# Mutating a minibinder against a Dehalococcoides mccartyi NYN domain-containing protein

The target is an NYN domain-containing protein from Dehalococcoides mccartyi.

Target sequence: MMSGVLSSTRNVYTKVMVFIDAGYLKSSLESYHMGGIIDYSKIIEKLVNGRQLLRTYYYTAKIEKPPTPLWERLQQEQQRLFSSIAHQPYMEVRLGRLQFTKDGEAHQKGVDVLIAIDMLRFAIKHNYDTAILLSGDGDFADIIRMVKDEGRLVEIATFDGSKSFALQSSCDVCTEITKEWLKDCHK

Starting minibinder: MEELFDEDDDEDDALDFLSDFFDGIDYLIKRSGGKFTAKELEELFERRRRRFRRRIRRRRRRR

The predicted pose of the binder on its target:
């Protein structure tokens, strides 16, 4: 029987990297009416569950070529925000781009690509044993399968109200983050 | 141009508001395939900023 080995992923020597889609995290917490009251480090600690956390990667987008004076001011404030996040222990900020077309349409570019590239390149280099992805985007299913083909483990953390079947069916372990799960993650 | 935040506003509150706004619109834009314009996002920002200011004013009156 292998159930004990498969059900026990806790090993203090297991090297873990965490990959956070910041927009997904923030939108999901807001849908729970928990914006601003949750300590992200406690979420990470629970997901890592006593294993060796190597690095947390926090993915968001920076404003490029602000189209109006308001967006110029927002860009300046965003730089201060990124500095604040980057001063957190073991945290790395990775930036896609928020761009505006000539017609004024907003497009986010690069966040999902950065997540996918980092997860796979670190897997190929054997820098981690387990990747923890905090995202609800089913488009990651193929990259997850590629990481697993490199002999690494993939866990996902997804919020109850924003699940993706493709994402859940591709990973080794899925953690459902509910309001109950978050009760001990308050600031 | 009007200041984005009152000089007396708690810096942590302002940073939390900005974090929620930027990450929230990033997610909306990704899901929509680019169907939001800069003007629409400005209107969203101003609506959320008015809500934030109302919460802060109510908190100050209760101190």
């Amino acid at each position: 029987m292998m159930s004990g080995v498969l059900s026990s992923t806790r090993n203090v020597y297991t090297k873990v990297m965490v990959f956070i889609d910041a927009g997904y995290l923030k939108s999901s917490l807001e849908s729970y009416h928990m914006g601003g009251i949750i300590d992200y480090s406690k979420i990470i600690e629970k997901l890592v569950n006593g294993r060796q956390l190597l690095r947390t990667y926090y993915y968001t987008a920076k404003i490029e070529k602000p189209p109006t004076p308001l967006w110029e001011r927002l860009q300046q404030e965003q730089q201060r925000l990124f500095s604040s996040i980057a001063h957190q222990p073991y945290m790395e900020v990775r930036l896609g781009r928020l761009q505006f077309t000539k017609d004024g349409e907003a497009h986010q570019k690069g966040v999902d690509v950065l997540i996918a590239i980092d997860m796979l390149r670190f897997a190929i280099k054997h820098n981690y044993d387990t990747a923890i992805l905090l995202s609800g985007d089913g488009d990651f299913a193929d990259i997850i399968r590629m990481v697993k083909d490199e002999g690494r483990l993939v866990e996902i953390a997804t919020f109850d109200g924003s699940k993706s079947f493709a994402l859940q069916s591709s990973c080794d372990v899925c953690t459902e983050i509910t309001k109950e799960w978050l009760k001990d993650c308050h600031k | 141009m009007e200041e984005l935040f009152d000089e007396d506003d708690d810096e942590d509150d302002a940073l939390d508001f900005l974090s929620d706004f930027f990450d929230g619109i990033d997610y909306l834009i990704k899901r929509s395939g680019g169907k939001f314009t800069a003007k629409e996002l400005e209107e969203l920002f101003e609506r959320r900023r008015r809500r934030f200011r109302r919460r802060i004013r109510r908190r100050r009156r209760r101190r």

All structures here are computed, and each mutation's effect is inferred from the modelled interface rather than measured.

1. Glu42→Leu, in the binder's second helix, is predicted to destabilize the complex. The glutamate hydrogen-bonds to target Thr68 and Trp71 while resting against Leu70 and Trp71. Leucine cannot make those side-chain hydrogen bonds, a likely reason why this mutant has no reliable binding geometry.

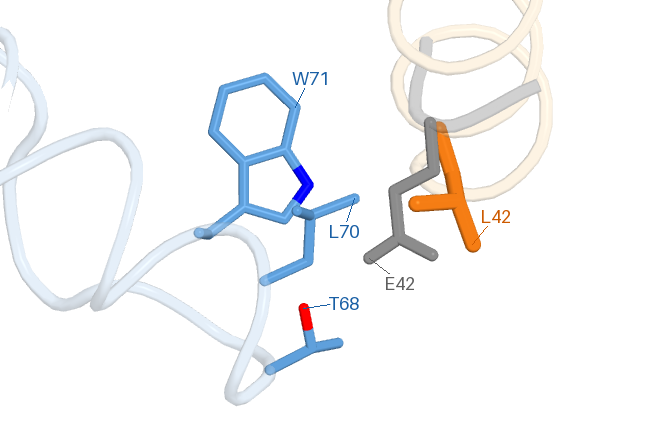
Glu42→Leu overlaid on the earlier pose near target Thr68, Leu70 and Trp71, with the old side chain gray, the new one orange and target residues blue. Dashes in these pictures mark polar contacts in a single prediction; only those that persist from model to model count as bonds in the text.

2. Asp16→Ala, in the first helix, leaves predicted stability essentially unchanged. The aspartate forms a salt bridge with target Lys187, which alanine only grazes, so this ion pair seems dispensable. The working design keeps Asp16.

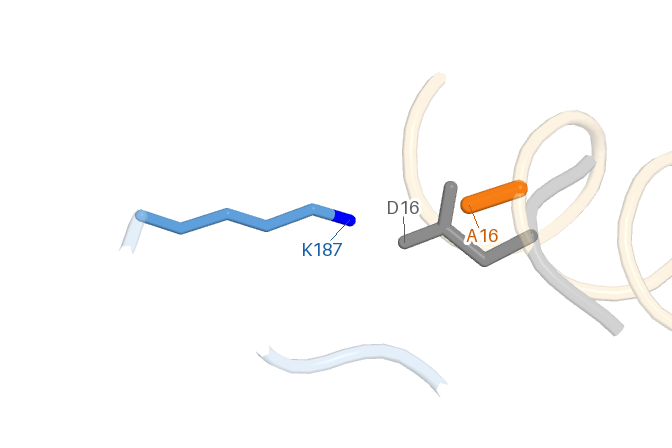
Asp16→Ala beside target Lys187.

3. With Ile29→His, the complex is predicted to be less stable. This first-helix isoleucine lies against target Ala106, His107 and Gln108, whereas the mutant cannot be placed with confidence. A flat, polar imidazole is probably a poor substitute for a branched hydrocarbon here.

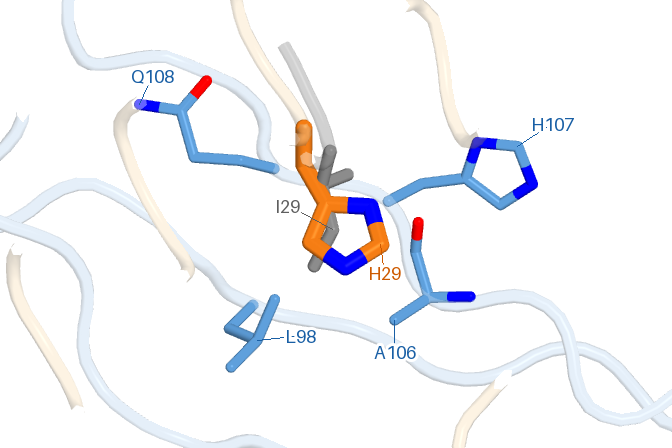
Ile29→His with target Leu98, Ala106, His107 and Gln108.

4. Gly34→Ser, in the loop between the helices, is predicted to stabilize the complex and enters the working design. Glycine brushes target Glu105, Ala106 and His107, and serine makes no persistent contact in this model. The contacts do not explain the gain, though serine may restrict the loop's flexibility.

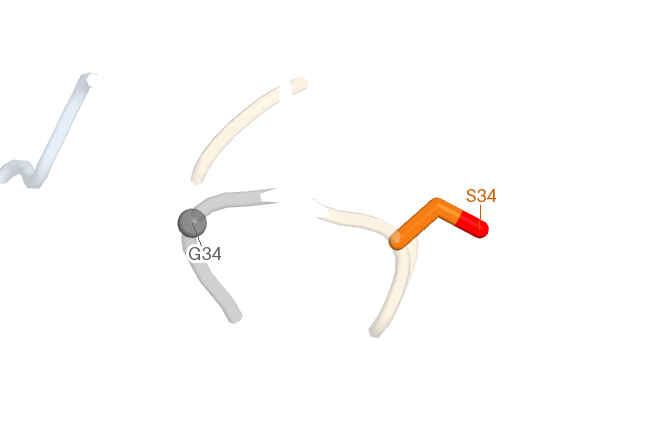
Gly34→Ser, with the old binder overlaid on the new pose.

5. Leu41→Asn is predicted to destabilize the complex severely. From the second helix, leucine presses against target Trp71; with asparagine, no dependable pose emerges. The indole presumably needs a nonpolar neighbour, and an amide is costly to withdraw from water.

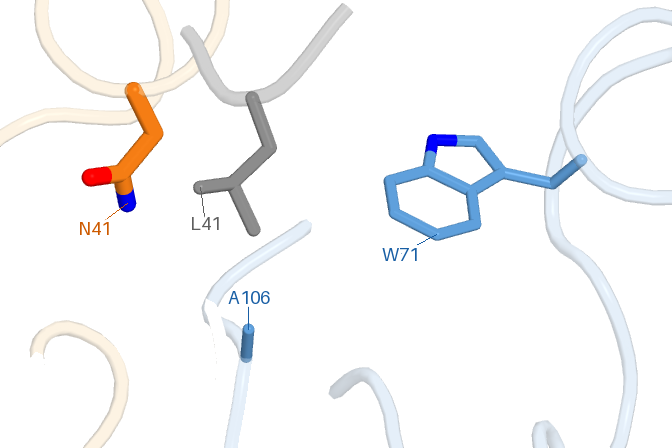
Leu41→Asn overlaid on the earlier pose near target Trp71 and Ala106.

6. Tyr27→Phe, in the first helix, has little effect on predicted stability and is not retained. The ring still lies on target Gly23 and Ser27 but loses Tyr24. Nearby, binder Asp26 gains a hydrogen bond to target Thr60 and escapes its proximity to target Asp21. On balance, the hydroxyl appears unnecessary.

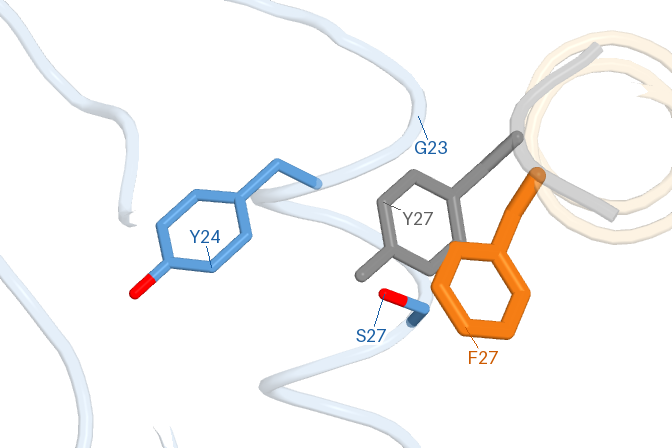
Tyr27→Phe with target Gly23, Tyr24 and Ser27.

7. At the same position, Tyr27→Glu is predicted to destabilize the complex. Glutamate keeps the contacts with target Gly23 and Ser27, loses Tyr24 and brings a negative charge close to target Asp21. Binder Asp26 already sits near that aspartate, so the crowding of carboxylates may be responsible.

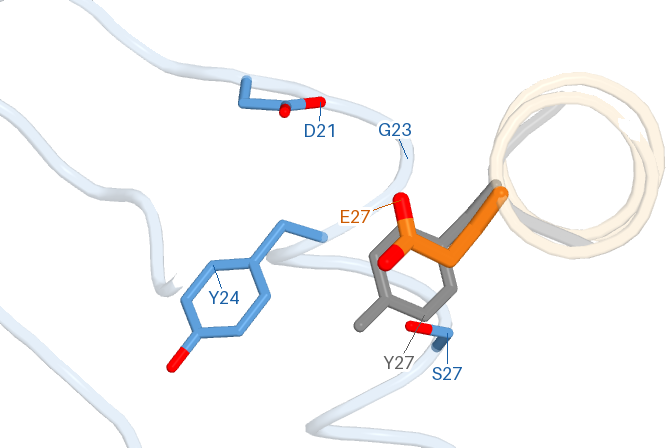
Tyr27→Glu with target Asp21, Gly23, Tyr24 and Ser27.

8. Ala14→Ile, early in the first helix, is predicted to stabilize the complex and joins Ser34 in the working design. Alanine has no lasting contact with the target, while isoleucine just reaches target Arg80. The added nonpolar surface may help, but so light a touch is an incomplete explanation.

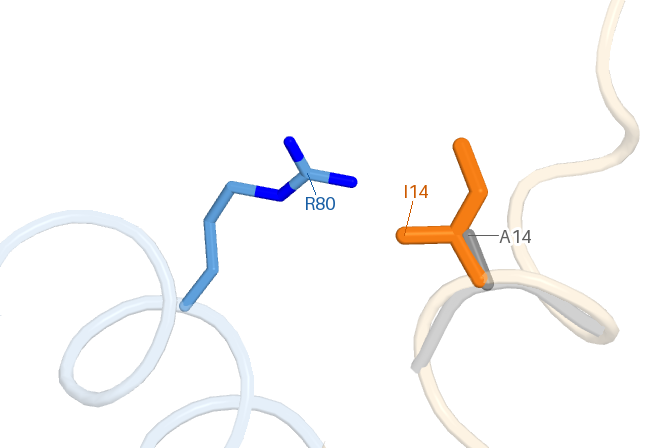
Ala14→Ile beside target Arg80.

9. Asp26→Leu gives a predicted gain in stability and is also carried forward. This first-helix aspartate contacts and hydrogen-bonds to target Gln108, but lies close to the like charge of target Asp21. Leucine instead nestles against target Thr60 and Ala61, plausibly replacing repulsion with nonpolar packing.

Other contacts adjust too. Binder Lys30 trades target Asp21 for Asp137, and binder Asp20 gains a hydrogen bond to the backbone of target Gly36. Target Arg73 gains a salt bridge with binder Glu3 and loses a hydrogen bond to the binder's Glu2 backbone.

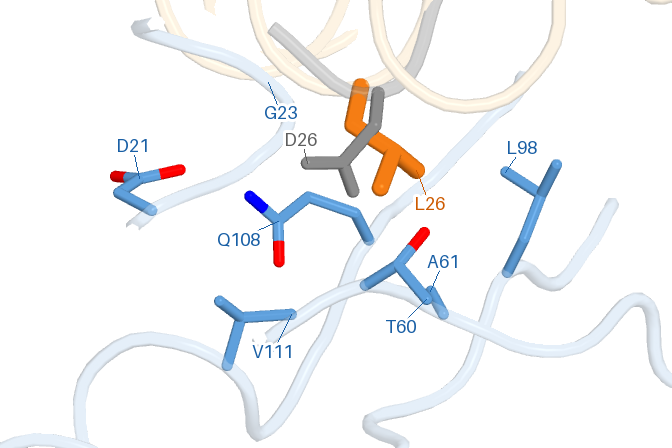
Asp26→Leu among target Asp21, Gly23, Thr60, Ala61, Leu98, Gln108 and Val111.

10. Glu11→Asp, near the start of the first helix, is predicted to be about neutral, and Glu11 stays. The glutamate forms a salt bridge with target Arg80, which the shorter aspartate scarcely reaches. This bridge, too, seems to contribute little.

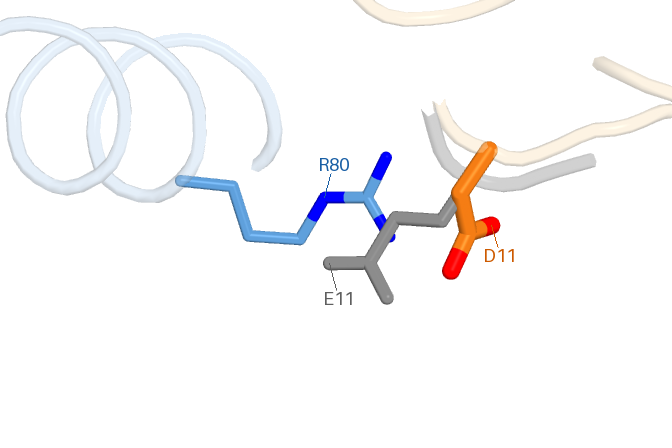
Glu11→Asp beside target Arg80.

11. Glu42→Met is predicted to destabilize the complex sharply. Methionine keeps contact with target Leu70 and Trp71 and adds Leu74, but forfeits the hydrogen bonds to Thr68 and Trp71. Binder Phe45 also loses target Leu70, while binder Leu26 picks up target Gln108. Together with the leucine mutant, this suggests that nonpolar bulk cannot replace the hydrogen bonds at position 42.

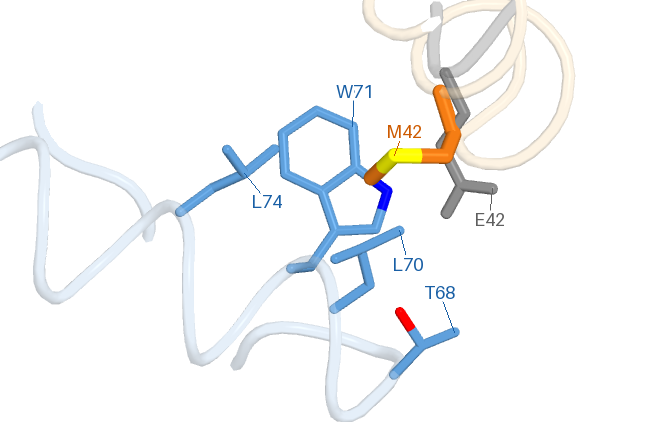
Glu42→Met with target Thr68, Leu70, Trp71 and Leu74.

12. A large predicted destabilization follows Glu46→Pro in the second helix. Glutamate only skims target Leu70, and proline makes no consistent contact. Yet the binder shifts, and its Glu3, Ser19 and Phe22 lose target Arg73, Leu81 and Leu74, respectively. Proline lacks the amide hydrogen needed within a helix, so backbone distortion is the likely cause.

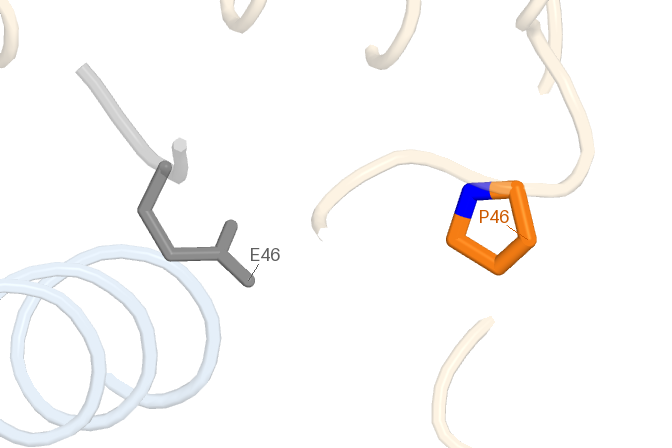
Glu46→Pro, with the old binder overlaid on the new pose.

13. Tyr27→Glu, now made alongside Ile14 and Leu26, leaves predicted stability about the same and is not adopted. As before, glutamate touches target Gly23 and Ser27, loses Tyr24 and approaches Asp21; binder Glu3 also loses its bridge to target Arg73. Removing binder Asp26 may have made this charge tolerable, although the two backgrounds also differ at position 14.

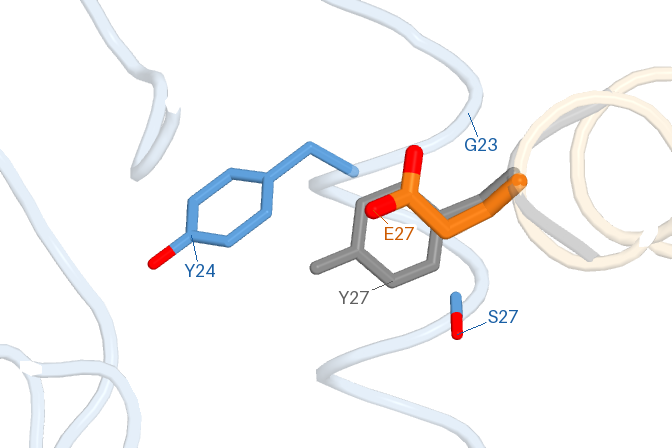
Tyr27→Glu with target Gly23, Tyr24 and Ser27.

14. Phe45→Tyr, in the second helix, is predicted to destabilize the complex. Both rings sit on target Leu70 and Leu74, and binder Phe21 even gains contact with target Trp71. No lost contact accounts for the result; the hydroxyl may simply be unwelcome in these nonpolar surroundings.

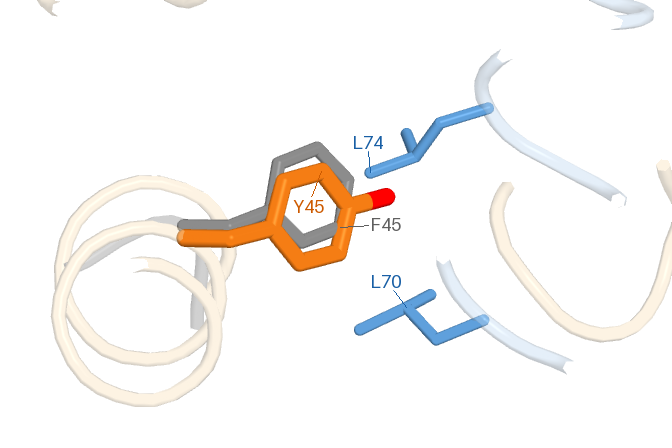
Phe45→Tyr with target Leu70 and Leu74.

15. For Leu41→Arg, the prediction is a much less stable complex. Where leucine rests on target Trp71, arginine leaves the binder without a credible pose. Arginine can stack on tryptophan in other settings, but this result and the asparagine mutant both point to a need for a nonpolar side chain.

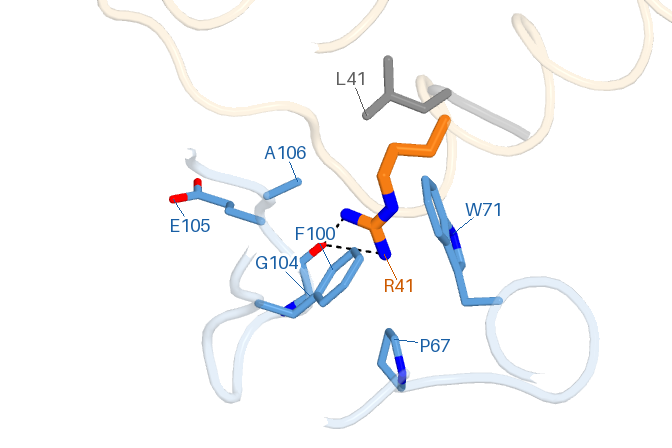
Leu41→Arg with target Pro67, Trp71, Phe100, Gly104, Glu105 and Ala106.

16. Asp10→Glu, in the loop before the first helix, makes no appreciable difference to predicted stability. Neither residue engages the target consistently and the charge is conserved, so there is little to gain or lose. Asp10 remains.

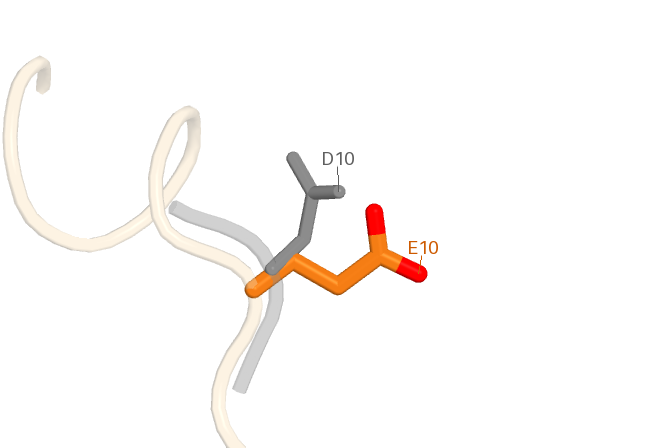
Asp10→Glu, with no target residue close enough to be drawn.

17. Ala38→Leu, at the start of the second helix, is predicted to destabilize the complex. Alanine fits against target Trp71 and Phe100, its backbone hydrogen-bonding to Trp71 and Gly104. Leucine adds packing with target Pro67 and Gly104 but loses the hydrogen bond to Trp71. Binder Glu42, Phe45 and Glu3 also lose target Thr68, Leu70 and Arg73, respectively, suggesting that the extra bulk nudges the helix out of place.

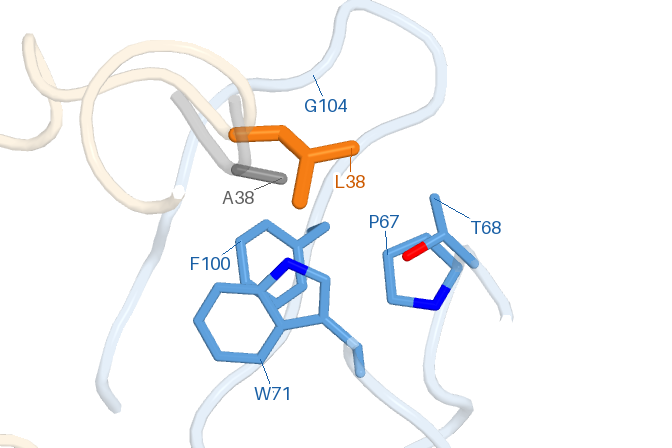
Ala38→Leu with target Pro67, Thr68, Trp71, Phe100 and Gly104.

The best design combines Gly34→Ser, Ala14→Ile and Asp26→Leu. It is predicted to form a far more stable complex than the starting binder, with a confidently modelled interface.

Final sequence: MEELFDEDDDEDDILDFLSDFFDGILYLIKRSGSKFTAKELEELFERRRRRFRRRIRRRRRRR

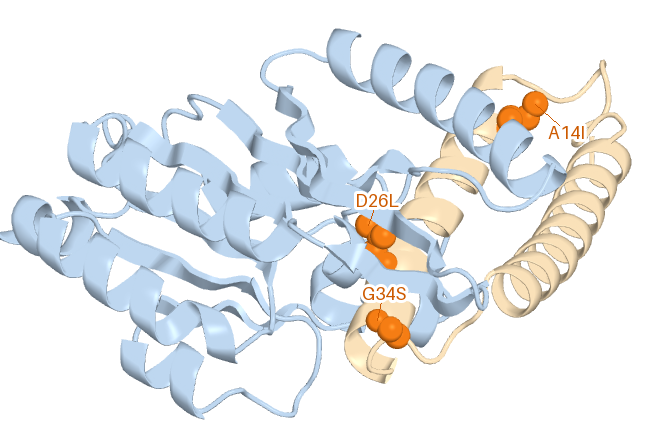
The whole final complex, with the target pale blue, the binder pale orange and side chains that differ from the start as orange spheres.

Around target Leu70, Trp71 and Leu74, the predictions favor an unbroken second helix with a small residue at binder position 38, nonpolar leucine at 41, hydrogen-bonding glutamate at 42 and phenylalanine at 45. They disfavor extra bulk at 38, polar or charged groups at 41, purely nonpolar replacements at 42, a ring hydroxyl at 45 and proline at 46.

Elsewhere on the binder, they favor leucine at 26 against target Thr60 and Ala61, isoleucine at 29 along target Ala106 to Gln108, and isoleucine over alanine at 14. Serine is preferred to glycine at 34, and in the final model it hydrogen-bonds to target His107 and the Ala106 backbone. Binder Phe22, against target Ile63, Leu74 and Gln78, and binder Asp23, bonded to target Lys26, Tyr58 and Thr60, also make up the modelled interface, though neither was mutated.

Binder position 27 accepts either tyrosine or phenylalanine, and the salt bridges from positions 11 and 16 appear expendable. Near target Asp21, the predictions favor nonpolar packing over a cluster of acidic side chains.